Mutations in a minibinder against peptidoglycan-associated lipoprotein Pal

Target, Pal from Nitrospirota: MIEAIAPPVALPEPPPPEPPVPAAVSVPEPVDVYFGYDKAALKEHDKAALDVLTELLRADPGKQLLVEGHCDERGTVAYNLTLGEKRAKAVKQYLEGKGVLSSRIETASYGKERPVCTEHSVACWKKNRRAHVVVQ

Starting binder, 83 residues: SVEEKIKEHEEVIEMLKEMVKKYAGEDQAWIFNRALSSIEKLIELMKKANKEGDEEEVEIISDIISRVLTAVARLLLALARAS

The two are predicted to dock like this:
């Protein structure tokens, strides 16, 4: 699977490279947290998944989390950047409450700019309303 | 079926419990056992969603279970290779 080496957007931004050919993997799978429309609330299964990640971080002190907030296409770019940040922070705040040091959790928001699905459908929008949690 | 997928997840959990006994040191075994307990909670939520007929929720939880089981397995295999 392509690990997209999409650089974090910095201003000014260099052009993104093409994704590399898939490489051998020892990196844990990312976990996605899905949200309702215009919501940033965590569900019980999200909390249970994050509890697993808490233990994995405890077992591997050299690892950190990057939490990337995402939105579906509806609404302005600016509004969705804020909503994505709220989603990423909801995940971070939960993990902090479980004892994960703030320094081990980085948040970013891509708003609606990095969709996993581009169809104009309810099914696609549900896939885009997510926080993408990556172990680094 | 959903019931078959649940049983498959439960079988993987049991295999990982055996890997914890085999490869995790005494000071790390409790960490992995807590992680596996959290995954068992996900299975209970999947069963609840299935009983309620919430097919979308079942599918979401099943995908989460697969991902976190893979994460635990890979870390345990890494410990086995480092020993």
């Amino acid at each position: 699977m392509i690990e997209a080496i999409a650089p974090p957007v910095a201003l000014p931004e260099p052009p993104p490279p093409e994704p590399p050919v898939p490489a051998a993997v020892s990196v844990p799978e990312p976990v996605d947290v899905y949200f309702g429309y215009d919501k940033a609330a965590l569900k019980e299964h999200d909390k249970a998944a994050l509890d697993v990640l808490t233990e994995l971080l405890r077992a591997d002190p050299g690892k950190q989390l990057l939490v990337e907030g995402h939105c579906d296409e509806r609404g302005t770019v600016a509004y969705n950047l804020t909503l994505g940040e709220k989603r990423a922070k909801a995940v971070k705040q939960y993990l902090e409450g479980k004892g994960v040091l703030s320094s081990r959790i980085e948040t970013a928001s891509y708003g609606k700019e990095r969709p996993v699905c581009t169809e104009h459908s309810v099914a696609c929008w549900k896939k885009n309303r997510r926080a993408h949690v990556v172990v680094q | 079926s959903v019931e078959e997928k649940i049983k498959e997840h439960e079988e993987v959990i049991e295999m990982l419990k055996e890997m914890v006994k085999k490869y995790a040191g005494e000071d790390q075994a409790w960490i992995f056992n807590r992680a596996l307990s959290s995954i068992e909670k996900l299975i209970e939520l999947m069963k609840k969603a299935n009983k309620e007929g919430d097919e979308e929720e079942v599918e979401i939880i099943s995908d989460i279970i697969s991902r976190v089981l893979t994460a635990v397995a890979r870390l345990l295999l890494a410990l086995a290779r480092a020993s």

The site comprises a helical stretch of the target from E44 to A59, a loop from V27 to P30, and K126. Binder helix 2 lies along the helical stretch, while helix 3 touches it and also reaches the loop and K126. All structures and outcomes are computed, not measured. Each candidate mutates the baseline, the best binder so far, and is compared with it.

The first candidate carries R to L at position 34, R to Q at position 67 and R to I at position 74. With these in place, the target is predicted to be engaged far worse than by the baseline. Binder R34 forms a salt bridge with target E55, while binder R67 and R74 pair with target E29 and hydrogen-bond to the loop backbone. The candidate has no reliable pose, plausibly because neutral side chains cannot replace these charge pairs, and is discarded.

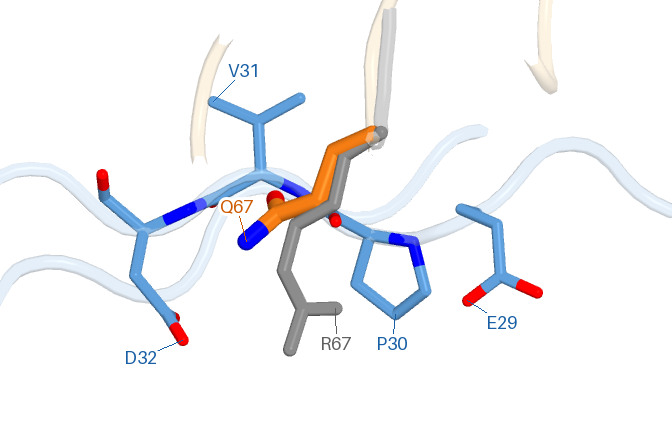
R to Q at position 67, overlaid on the baseline pose, with the old side chain gray, the new one orange and target E29, P30, V31 and D32 blue. Dashes in these pictures mark polar contacts in a single prediction; the text follows the consensus of the predictions, so the two can differ.

Next come A to S at position 35 and L to Y at position 75. There is reason to expect much weaker binding. In the baseline, A35 rests against target E55, and binder L75 grazes target L56, A59 and D60. Both replacements add bulk and a hydroxyl, but their placement is too uncertain to explain the loss. The baseline stands.

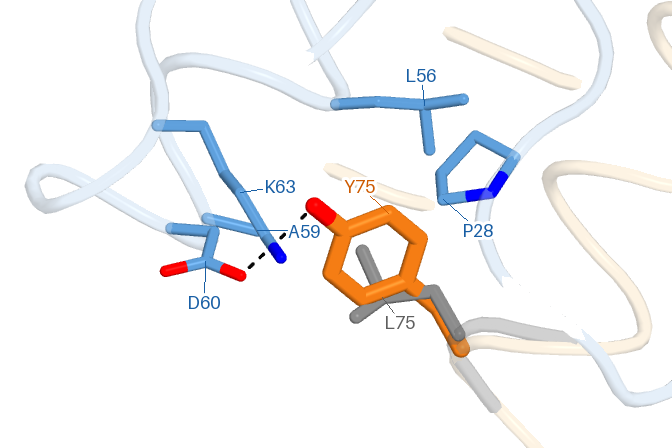
L to Y at position 75, near target L56, A59 and D60.

A candidate carrying A to M at position 35, K to R at position 41 and I to V at position 61 underperforms the baseline in predicted binding. Binder M35 adds target L56 to its E55 contact, binder R41 keeps the salt bridge to target E44, and binder V61 still meets target H45. However, the pose shifts, separating binder I39 from target V52 and costing binder R67 its packing and hydrogen bond at the loop. The longer methionine may be responsible; none of the mutations is kept.

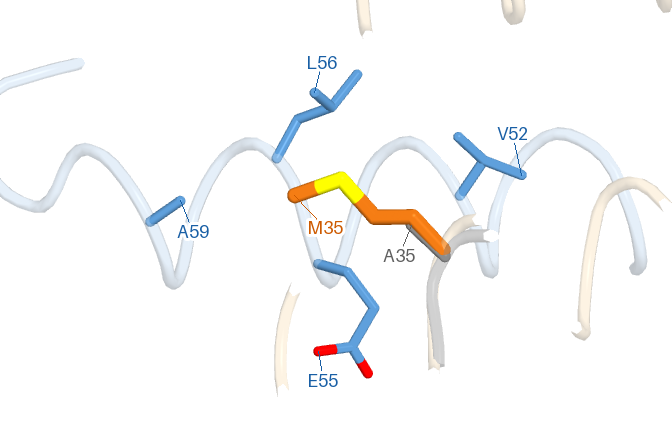
A to M at position 35, near target E55 and L56, with the old binder overlaid on the new pose.

The predicted outcome of I to K at position 31, R to K at position 34 and I to Q at position 39 is a greatly destabilized complex. Binder I31 covers target E55, R58 and A59, and binder I39 covers target V52. Polar replacements probably spoil this packing, even though position 34 stays positive. No dependable pose emerges, and the candidate is dropped.

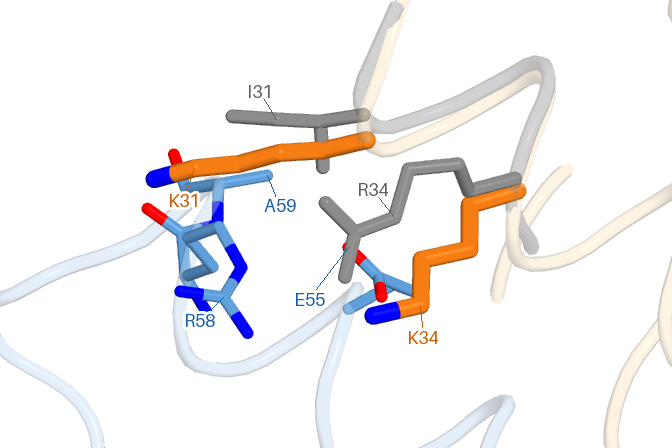
I to K at position 31 and R to K at position 34, overlaid on the baseline pose beside target E55, R58 and A59.

Should the binder carry A to T at position 35 and R to S at position 67, its affinity is expected to fall sharply. Serine lacks the reach and charge that binder R67 uses at target E29 and P30, and a branched threonine may fit poorly against target E55. Neither idea can be checked without a credible pose. Both mutations are set aside.

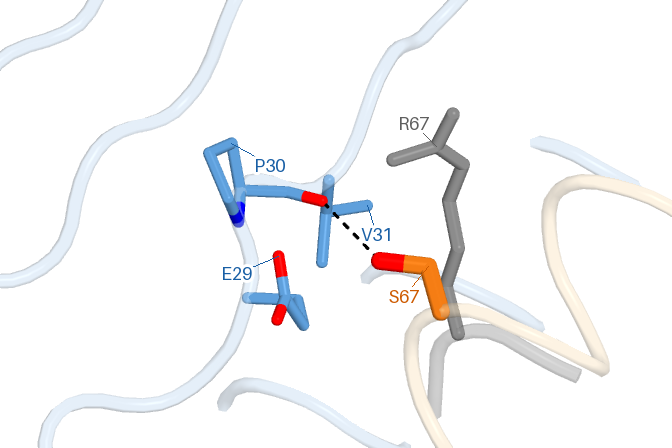
R to S at position 67, near target E29, P30 and V31.

With L to F at position 42 alone, modelled engagement of the target is far worse. Binder L42 sits against target H45 and A48, where a larger, rigid ring probably lacks room. The binder can no longer be placed reliably, and leucine stays.

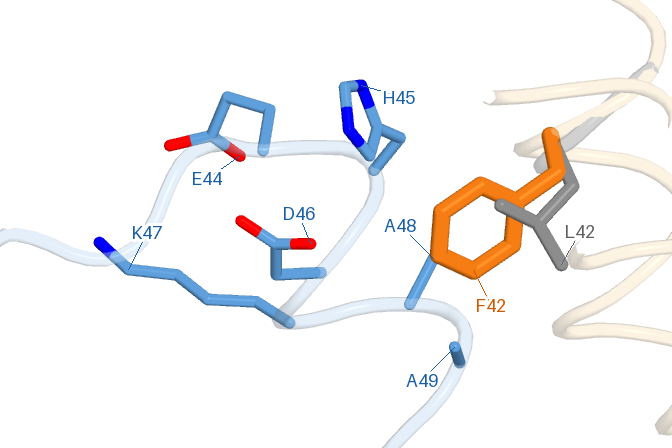
L to F at position 42, overlaid on the baseline pose beside target H45, A48 and A49.

There is reason to expect that A to T at position 35, paired with E to A at position 56, makes binding much weaker. Alanine cannot form the salt bridge that binder E56 makes with target K126, and threonine again replaces the small residue facing target E55. The pose is uncertain and either change could be the cause, so the baseline remains.

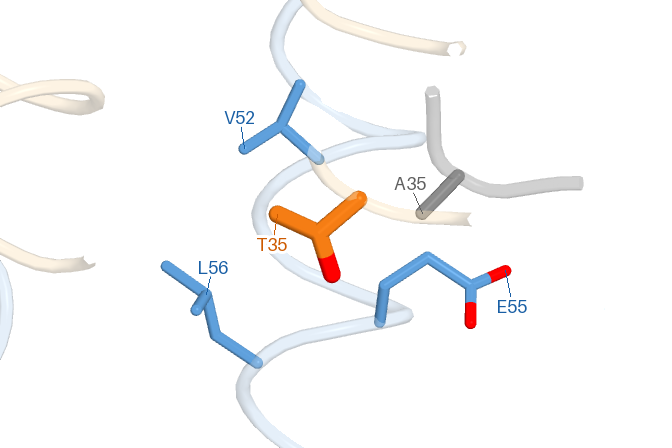
A to T at position 35, near target V52, E55 and L56.

The binder carrying S to H at position 38 outperforms the baseline in predicted binding. Binder S38, on helix 2, only skims target A48, D51 and V52, whereas histidine lies against D51, apparently filling space that serine leaves open. Farther away, binder L75 settles against target D60. This candidate becomes the baseline.

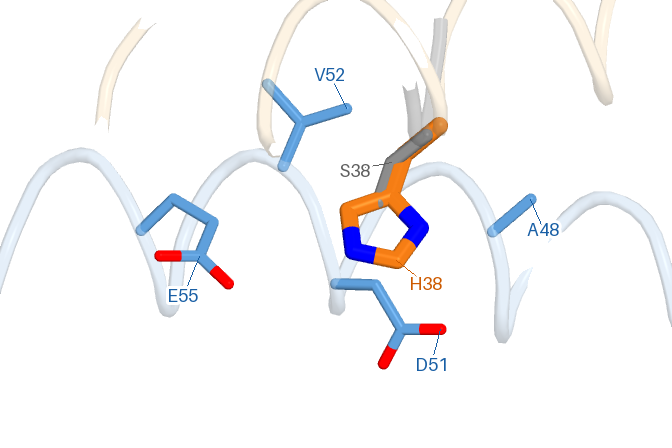
S to H at position 38, near target A48, D51 and V52.

The computed outcome of L to F at position 45 is a complex of about unchanged stability. Both side chains contact target E44 and H45, suggesting room for either shape. Binder L42 gains target A49 while binder I64 loses target H45. The mutation is not adopted here.

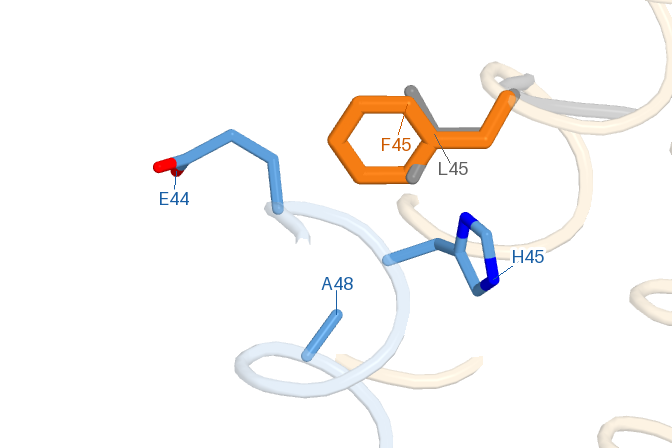
L to F at position 45, near target E44, H45 and A48.

Should the binder carry K to N at position 41, L to Y at position 45 and V to Y at position 72, its predicted affinity falls steeply. Binder K41 leans on target E44, but the shorter, neutral asparagine merely brushes target A48. The tyrosines keep their predecessors' partners (target E44 and H45, and target L56, respectively), and binder E57 gains a salt bridge to target K43. These contacts do not explain so large a loss. The candidate is discarded.

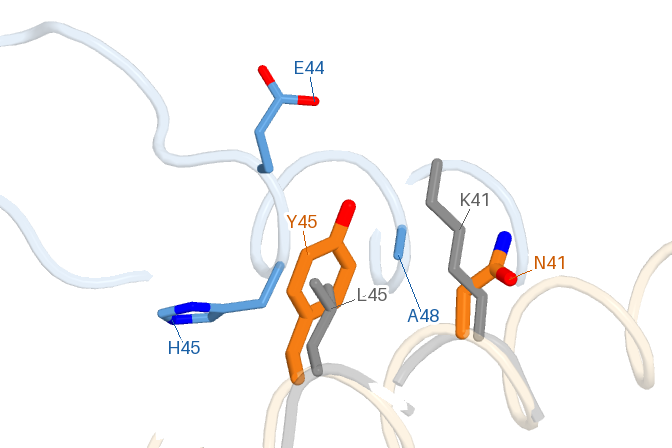
L to Y at position 45 and K to N at position 41, near target E44, H45 and A48.

With I to F at position 64, the target is predicted to be engaged far worse. This helix 3 residue trades target H45 for the hydrophobic target residues V31, A49 and V52, but the pose shifts. Despite some gains elsewhere, binder Q28 and F32 lose their hold on target A59, and binder T70 leaves target E29. The ring seems to fit only by displacing the binder, so isoleucine stays.

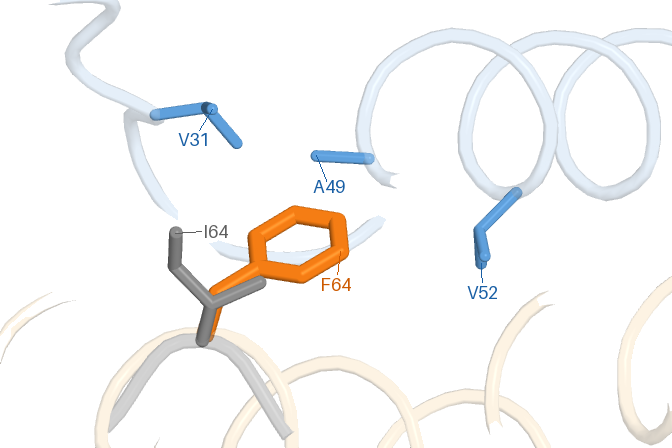
I to F at position 64, near target V31, A49 and V52, with the old binder overlaid on the new pose.

There is reason to expect that E to L at position 57 with V to L at position 68 makes binding stronger. Position 57 exchanges a hydrogen bond to target H45 for packing against it. Binder V68 touches only target V52, whereas leucine also reaches target V31, A49 and L53. It enters the patch that phenylalanine reached from position 64, but without moving the binder. This is a plausible source of the gain, although neither mutation is tested alone. Both join the baseline.

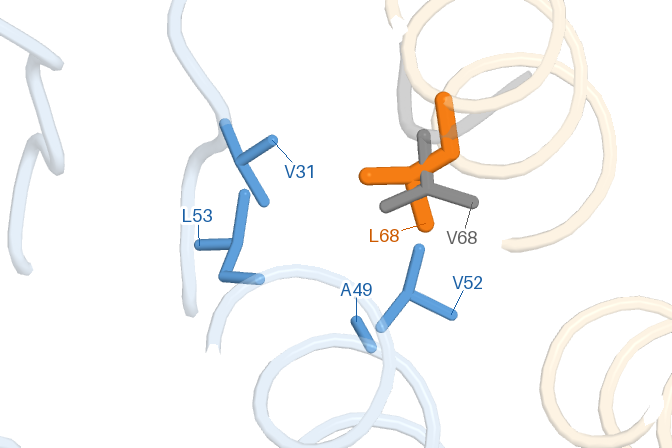
V to L at position 68, near target V31, A49, V52 and L53.

A candidate carrying Q to K at position 28 roughly matches the baseline in predicted binding. Binder Q28 hydrogen-bonds to the backbone of target A59, which lysine hardly reaches. That bond therefore appears to contribute little. Glutamine is retained.

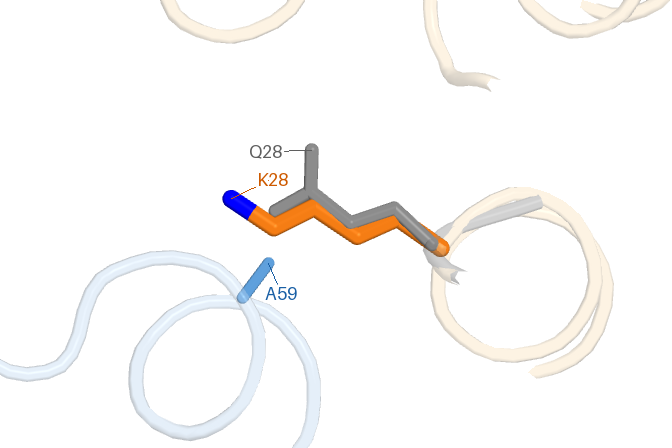
Q to K at position 28, near target A59.

Applied to the current baseline, L to F at position 45 leaves the modelled complex about as stable as before. The ring again takes over leucine's contacts with target E44 and H45. Binder K41 loses its salt bridge to target E44 at no evident net cost. The baseline is unchanged.

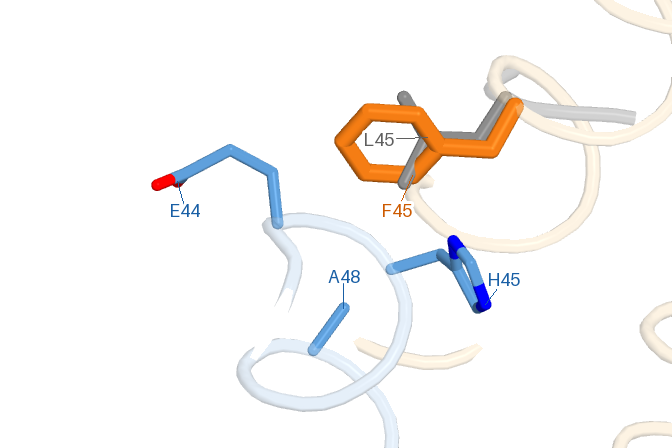
L to F at position 45, beside target E44, H45 and A48.

Should the binder carry F to L at position 32, L to F at position 45 and A to L at position 71, its affinity is expected to rise. Position 32 still meets target A59, and position 45 keeps its partners. Binder A71 scarcely reaches target L56, whereas leucine fits against target E29, L56 and V135. Binder R67 and V72 also gain target V31 and L56, respectively. Because the position 45 mutation is about neutral alone, added burial at position 71 is the likeliest cause, though position 32 may contribute. All three are carried forward.

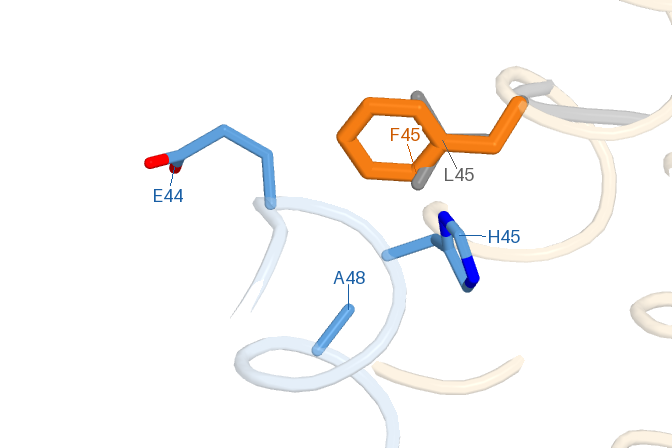
L to F at position 45, with target E44, H45 and A48.

With I to V at position 43, L to A at position 71 and R to A at position 81, predicted engagement is worse than the baseline's. Positions 43 and 81 have no persistent target contact before or after. Alanine at 71 gives up leucine's packing, and binder L32, R67 and T70 lose packing too. This supports a role for binder L71, although indirect effects of the other mutations remain possible. The candidate is dropped.

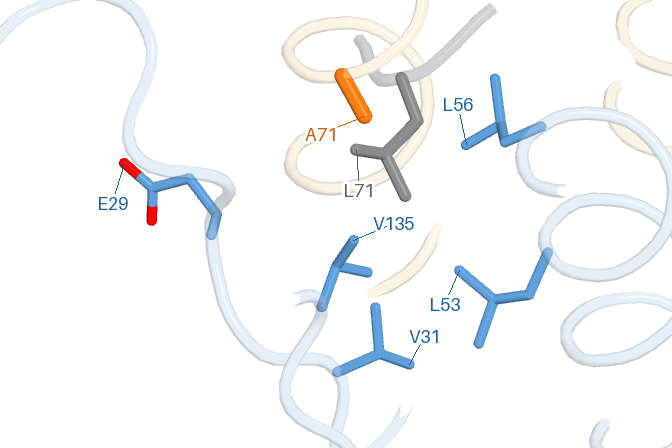
L to A at position 71, near target E29, L56 and V135.

The best design overall, predicted to bind far better than the start, carries L32, H38, F45, L57, L68 and L71: SVEEKIKEHEEVIEMLKEMVKKYAGEDQAWILNRALSHIEKLIEFMKKANKEGDEELVEIISDIISRLLTLVARLLLALARAS

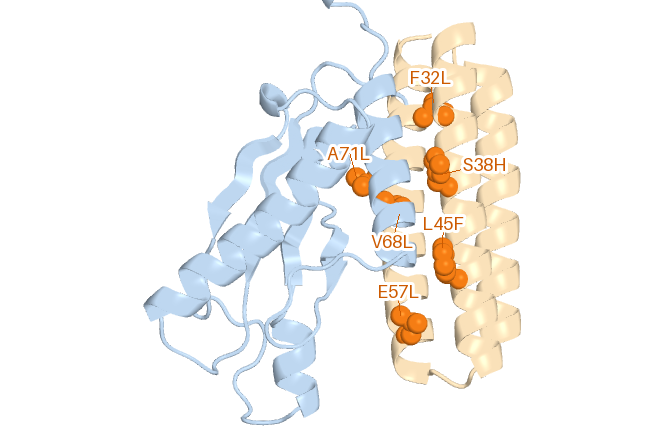
The final complex, with the target pale blue, the binder pale orange and side chains that differ from the start as orange spheres.

The predictions favor a binder that fills the target's hydrophobic surface without changing pose. On helix 3, this means leucine at 68 for target V31, A49, V52 and L53, and leucine at 71 for target L56 and V135. On helix 2, it means histidine at 38 against target D51 and V52, and leucine at 42 against target H45, A48 and A49. Less directly, combined mutations argue for keeping isoleucine at 31 and 39, alanine at 35, and complementary charges: arginine at 67 and 74 for target E29, arginine at 34 for target E55, and glutamate at 56 for target K126. Binder position 28 tolerates lysine, and position 45 accepts leucine or phenylalanine. The predictions disfavor phenylalanine at 42 or 64, and combinations that remove those charge pairs or make the nonpolar contacts polar.